# Tuning a minibinder against an RsmD family methyltransferase

The starting design is a 63-residue helical minibinder that rests one helix across a group of target loops and neighboring strands. Its target is an RsmD family RNA methyltransferase from Comamonadaceae, possibly just one domain of the protein.

Target sequence: SRVRETLFNWLGQDLTGLRCVDAFAGTGALGLEAASRGAVEVVLVEQDSALLANLSRTVTKLKATGVRVERGDGVAALRQRAGQGFDVVFLDPPFADAQNETLVLSALAAARQAIGVEGLVYLEAPRPWLDDELATLGLQLHRQGKAGAVAFHLLRPLPAQ

Starting binder: MSVDEELDEIASELGIRTYKMFKKVLARLNEEQKEEFLEEFKEVKGDDEEKEEFLEEYYERYQ

Backbone model:
Amino acid sequence: SRVRETLFNWLGQDLTGLRCVDAFAGTGALGLEAASRGAVEVVLVEQDSALLANLSRTVTKLKATGVRVERGDGVAALRQRAGQGFDVVFLDPPFADAQNETLVLSALAAARQAIGVEGLVYLEAPRPWLDDELATLGLQLHRQGKAGAVAFHLLRPLPAQ
Amino acid sequence: MSVDEELDEIASELGIRTYKMFKKVLARLNEEQKEEFLEEFKEVKGDDEEKEEFLEEYYERYQ
């Protein structure tokens, strides 16, 4: 899609050596794109059994070394990875869930703990998230854009004050 | 615009691999060195590969 195209133009063509988590994997579009660009580790987290089965088949068919499919809640999966220094965390929850701001706050907080000091968090949301509210989570805007009803963001760690 | 603000703006334009190296270089620099780095980095024309090569040389220059 146009949003995915813009995101990966921002991230660049070569993601060799990077470690990523796609916390709300769905079809795996974001995580699998990162893998195709060379990411060495990609975790695809999904709760829905049918989507999980499809993800597993796709990963097997593609012989996608370094890609793992994990059943579970995306926020919980990120919390389990606190301090592990991931390079990119993708937060693209279903649009209805993205309107649940408690969920988005929890996901952002967990993502902040999972990335390293040079890592980035990607967020798709039905409204733009701004530096004032992001700062409370230890994050700040790196890039942002809008496409129709979707606001999308790359976020970086806010330096310790 | 301050030196730090200019560096932040430049960082937001870089692909993630270049961005990571950019941050590693900055972590080694004092304030005077950041001013020199900013002026030199702005002179680097070309793609991310050329910028990464410059950053690798700069990274090794300082400890």

On the binder's second helix, I16 lies against target L11, L18 and L120, and Y19 against target E118, L120 and H142. Binder R17 and K20 form salt bridges with target D14 and D87, respectively, while K23 and K24 flank target E118. From the first helix, binder S12 meets target H142 and R143.

All structures and binding effects here are computed, and none has been tested experimentally. Each variant is compared with its parent, the best design up to that point.

## 1. K20N/K23N

With K20N/K23N, computed binding drops sharply, and the variant has no reliable placement on the target. Both lysines sit by target acids, K20 bridging to D87 and K23 touching E118. Shorter, neutral asparagines probably serve this patch poorly, though the two effects can't be separated.

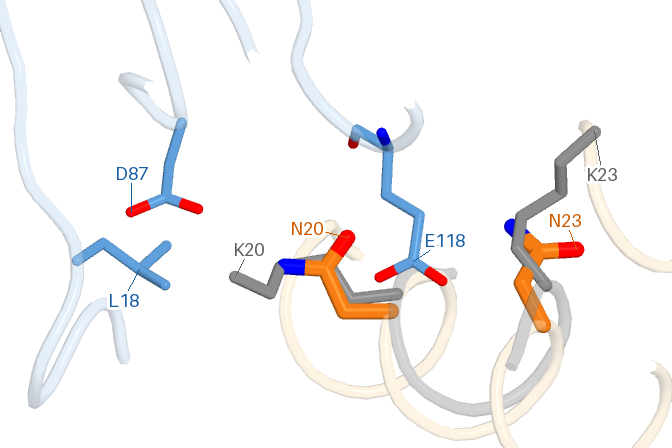
K20N/K23N near target L18, D87 and E118, with old side chains in gray, new ones in orange and target residues in blue. The close-ups each come from a single predicted structure, whose polar contacts are dashed; only those that persist from model to model count as bonds in the text.

## 2. R17A

R17A sends computed binding far down. Alanine has neither the reach nor the charge to keep arginine's salt bridge with target D14, and the binder's position becomes uncertain. As a lone swap, this points to R17 as an anchor.

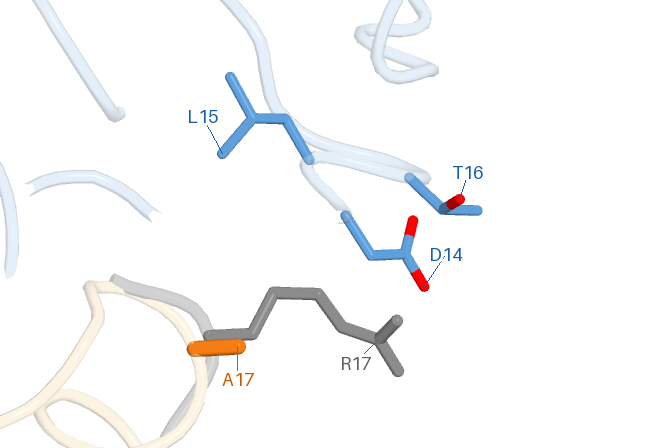
R17A beside target D14, L15 and T16.

## 3. S12E/R17K

Swapping in S12E/R17K lowers computed binding steeply. No trustworthy complex emerges. Lysine keeps the charge facing target D14 but lacks arginine's broad hydrogen-bonding head, while glutamate adds length by target H142 and R143. Either could be responsible.

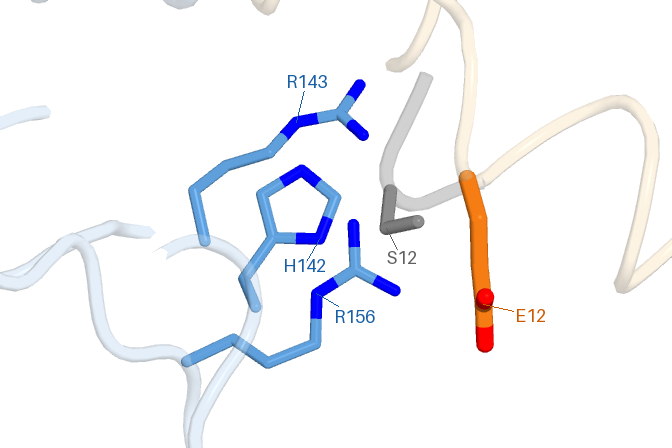
S12E near target H142, R143 and R156.

## 4. S12G/I16V

For S12G/I16V, computed binding is much lower, with no well-defined fit. Valine is one carbon smaller than isoleucine and may reach target L11, L18 and L120 less well. Glycine could also loosen the first helix where it meets target R143.

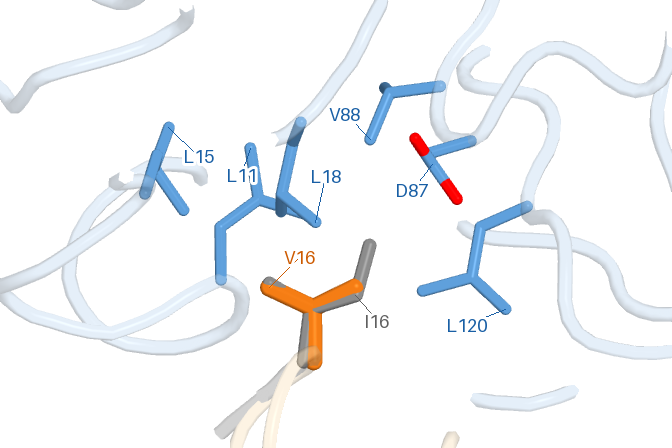
I16V among target L11, L18, V88 and L120.

## 5. A11Y/K23A

A11Y/K23A brings a large fall in computed binding. Binder A11 only grazes target H142, and tyrosine may be too bulky there. Alanine at 23 also removes a positive charge beside target E118. The modeled arrangement is too uncertain to tell which matters.

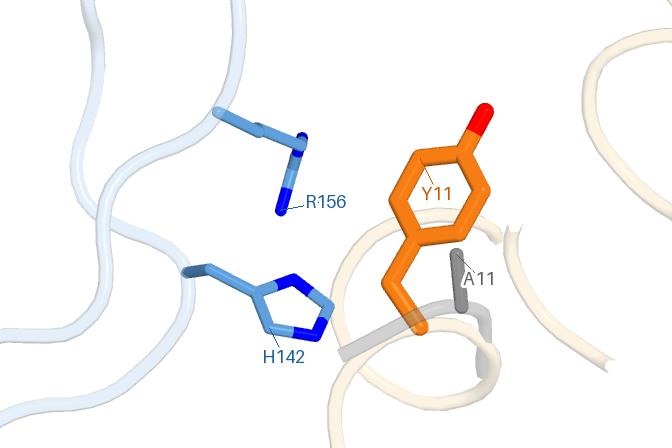
A11Y near target H142 and R156.

## 6. D8E/E13D

The pair D8E/E13D takes computed binding well below the parent's and leaves the docking unresolved. Binder D8 and E13 only brush target R156 and R143, respectively, and both swaps keep their charge. These slight contacts don't explain the loss.

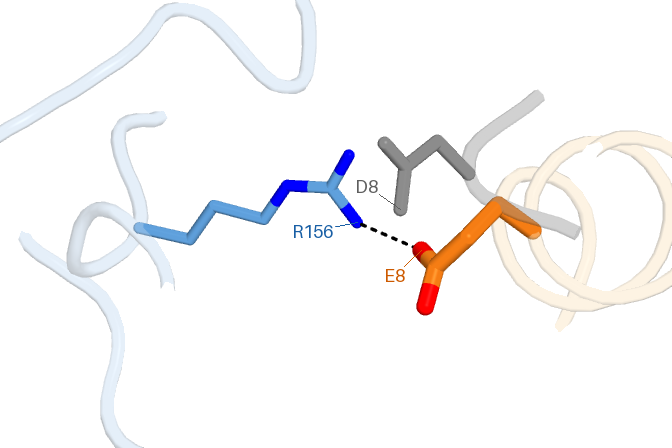
D8E next to target R156.

## 7. L14V/K24Q

After L14V/K24Q, computed binding falls a long way. Binder L14 is a loop residue skimming target W10, and K24 lies against target E118. A changed loop shape or the lost charge might be to blame, but there is no dependable complex to inspect.

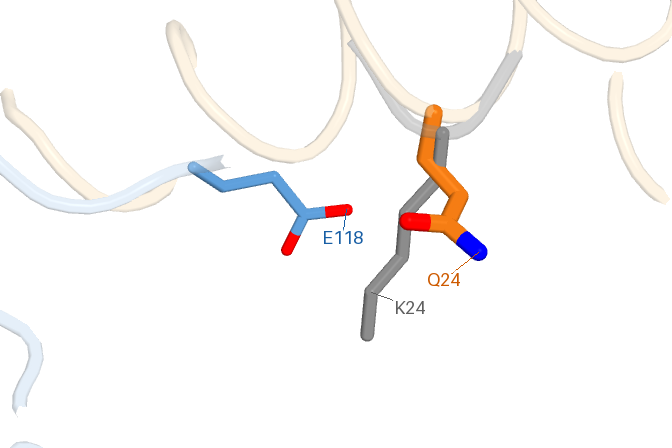
K24Q near target E118, with the variant laid onto the parent's pose.

## 8. G15F/Y19R

With G15F/Y19R, computed binding goes up, and this variant becomes the parent. In the binder's loop, glycine hardly reaches the target, whereas F15 rests against target W10, L11 and G12. R19 trades tyrosine's packing for a salt bridge to target E118 and a hydrogen bond to its backbone.

Other contacts shift too. Binder R17 gains a hydrogen bond to the backbone of target T16, and I16 reaches target D87 but loses its backbone bond to target L11. Binder S12 lets go of target H142 and R143. Either swap, or both, could account for the gain.

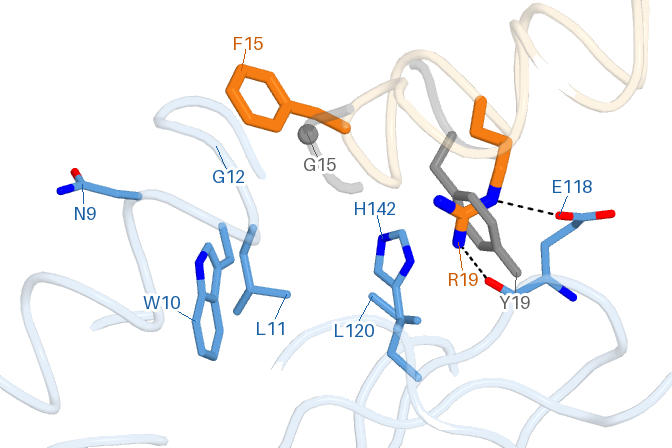
G15F/Y19R with target W10, L11, G12, E118, L120 and H142.

## 9. F15W/R17D

F15W/R17D cuts computed binding heavily. The binder finds no convincing seat. Aspartate puts a negative charge where arginine pairs with target D14, a likely source of repulsion, although the larger ring at binder position 15 may contribute.

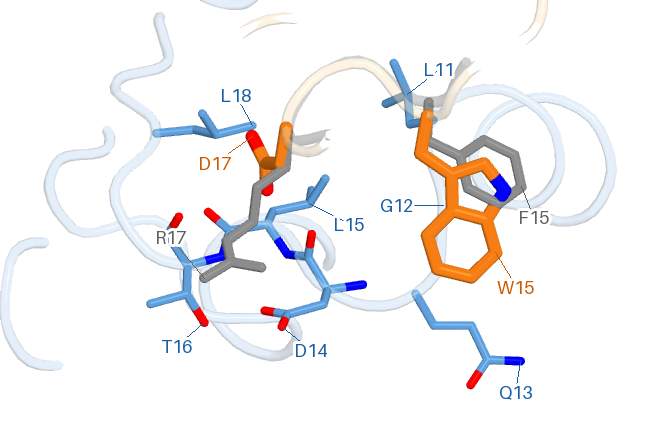
F15W/R17D near target L11, G12, D14 and T16, with the variant laid onto the parent's pose.

## 10. E13R/I16L

Under E13R/I16L, computed binding goes down markedly. In this parent, binder E13 forms a salt bridge with target R143, while R13 holds no lasting contact. Binder L16 keeps target L120 but touches L18 instead of D87, and binder R19 loses its bond to the target E118 backbone. The charge reversal is a plausible cause, though leucine's different branching may also matter.

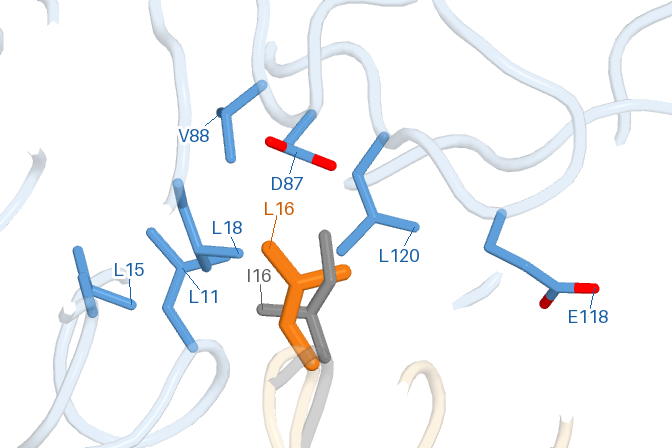
I16L among target L11, L18, D87 and L120.

## 11. F15P/E52Y

Computed binding rises with F15P/E52Y, and both swaps carry forward. Proline touches only target G12, giving up W10 and L11, but it may stiffen the binder's loop. On the fourth helix, binder E52 sits near the like-charged target D14. Tyrosine makes no persistent contact, so any benefit may come from removing that repulsion. Binder R17 also picks up target L15. Neither swap can take sole credit.

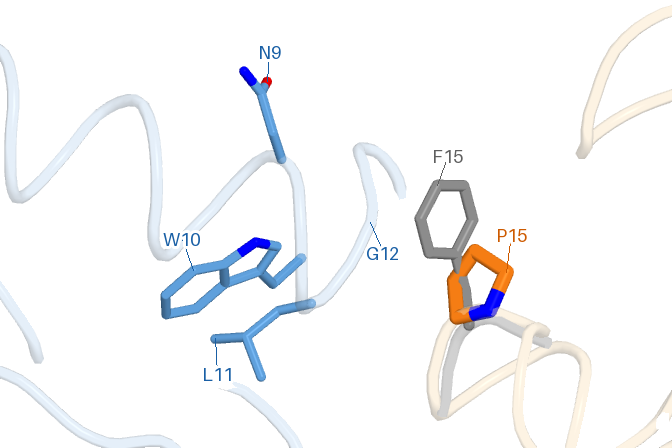
F15P beside target W10, L11 and G12.

## 12. K20Y/K23R

K20Y/K23R leaves computed binding far lower, with the binder's location in doubt. The parent's lysines form salt bridges with target D87 and E118, respectively. Arginine could in principle keep the second, but tyrosine cannot keep the first, making it the likelier culprit.

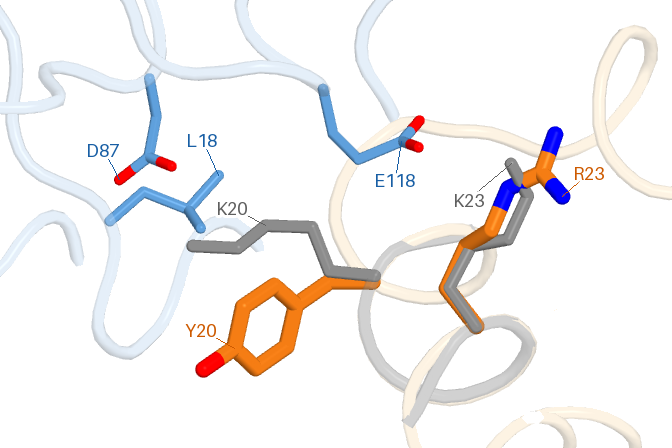
K20Y/K23R near target L18, D87 and E118, with the variant laid onto the parent's pose.

## 13. R19Q

On its own, R19Q pulls computed binding down substantially. Glutamine only grazes target E118, losing arginine's salt bridge and hydrogen bond, and binder K23 loses its bridge to the same acid. New contacts from binder S12 to target H142 and binder I16 to target L18 don't compensate. A positive charge seems valuable here, even with target R156 nearby.

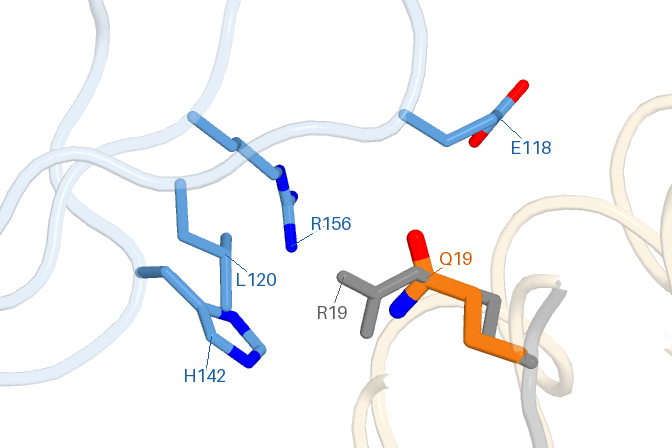
R19Q near target E118, L120, H142 and R156.

## 14. S12D

S12D raises computed binding, making this the new parent. Serine by now has only glancing contact with target H142, R143 and R156. Aspartate forms a salt bridge with R156 and a backbone hydrogen bond with R143, and binder I16 regains target L11 and L18.

A short acid appears to suit this basic patch. The glutamate in variant 3 is not a fair comparison, since it came with R17K on another parent.

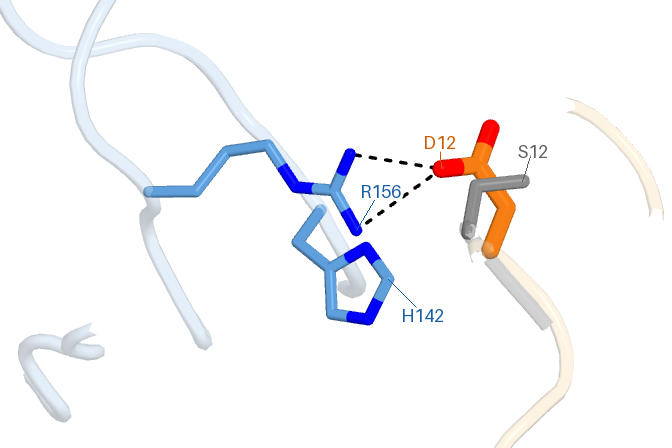
S12D beside target H142 and R156.

## 15. I16Q

With I16Q, computed binding plunges, and no stable placement is predicted. Isoleucine nestles against target L11, L18, D87 and L120, with a backbone-to-backbone hydrogen bond to L11. Glutamine's polar amide is probably a poor match for this leucine-lined site.

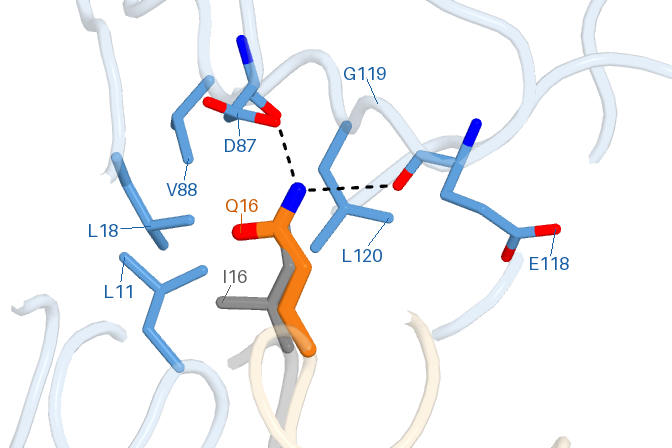
I16Q among target L11, L18, D87 and L120.

## 16. R17Y/Q33E

The R17Y/Q33E variant shows a steep decline in computed binding. Its docking is uncertain. Binder Q33, on the third helix, has no regular target partner, whereas R17 spans target D14, L15 and T16. Suspicion therefore falls mainly on tyrosine, which cannot supply the salt bridge.

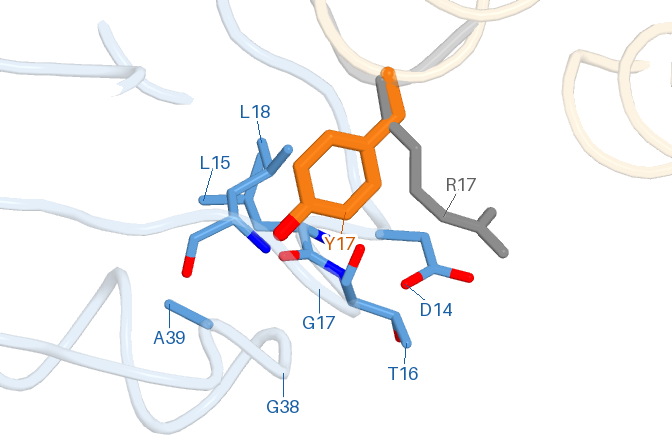
R17Y near target D14, L15 and T16, with the variant laid onto the parent's pose.

## 17. K20H

K20H reduces computed binding by a wide margin. Histidine still touches target D87 and even adds a hydrogen bond to the target E118 backbone, but this mostly neutral side chain loses lysine's salt bridge. Binder I16 also slips off target D87, and binder R17 off target L15. The charge pair seems worth more than the new contact.

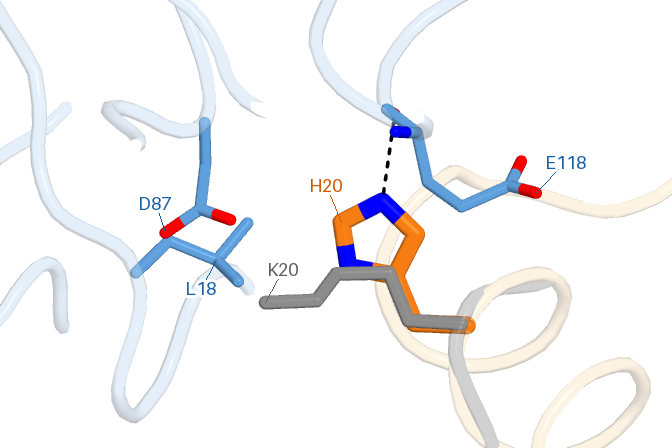
K20H near target L18, D87 and E118.

## 18. P15G/R19G

P15G/R19G drives computed binding far down and leaves no credible complex. The swaps remove proline's contact with target G12 and arginine's bridge to target E118. Two glycines may also make the loop and second helix too flexible.

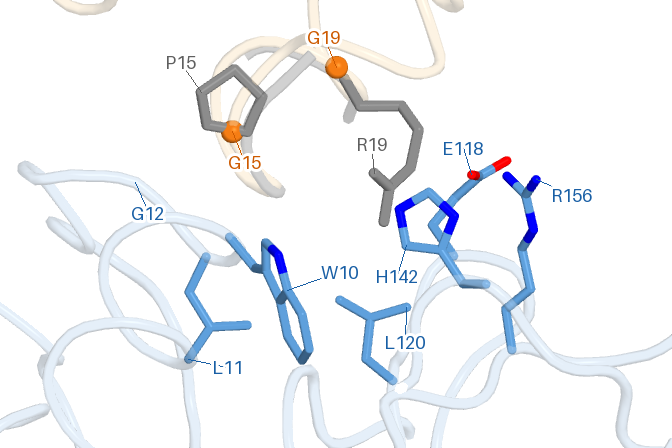
P15G/R19G near target W10, L11, G12, E118 and R156.

## What this target wants

The best design overall is variant 14, which differs from the start by S12D/G15P/Y19R/E52Y. Its computed binding is far higher than the starting design's, and its interface is predicted with confidence.

Final binder: MSVDEELDEIADELPIRTRKMFKKVLARLNEEQKEEFLEEFKEVKGDDEEKYEFLEEYYERYQ

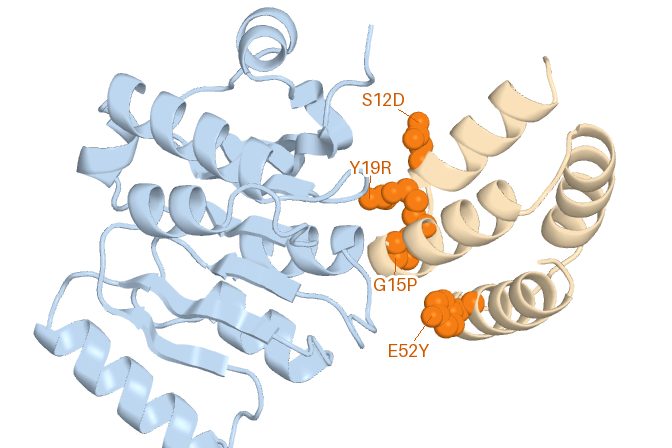
The final complex, with the target in pale blue, the binder in pale orange and side chains that differ from the start as orange spheres.

The predictions favor a hydrophobic anchor surrounded by matched charges. Binder position 16 does best with isoleucine against target L11, L18 and L120. Around it, long positive side chains meet the target's acids: binder R17 with D14, K20 with D87, and R19 and K23 with E118. Single swaps support positions 16, 17, 19 and 20, while the evidence for K23 comes from paired swaps.

On the first helix, the predictions favor acids, with binder D12 facing target R156 and binder E13 facing target R143. Proline in the loop at 15 and a neutral residue at 52 belong to the best design, but their separate contributions are unknown.

The changes to avoid, by these predictions, are a polar side chain at binder position 16 and loss of positive charge at 17, 19 or 20. Even conservative swaps near the interface deserve caution, since several fare poorly in pairs.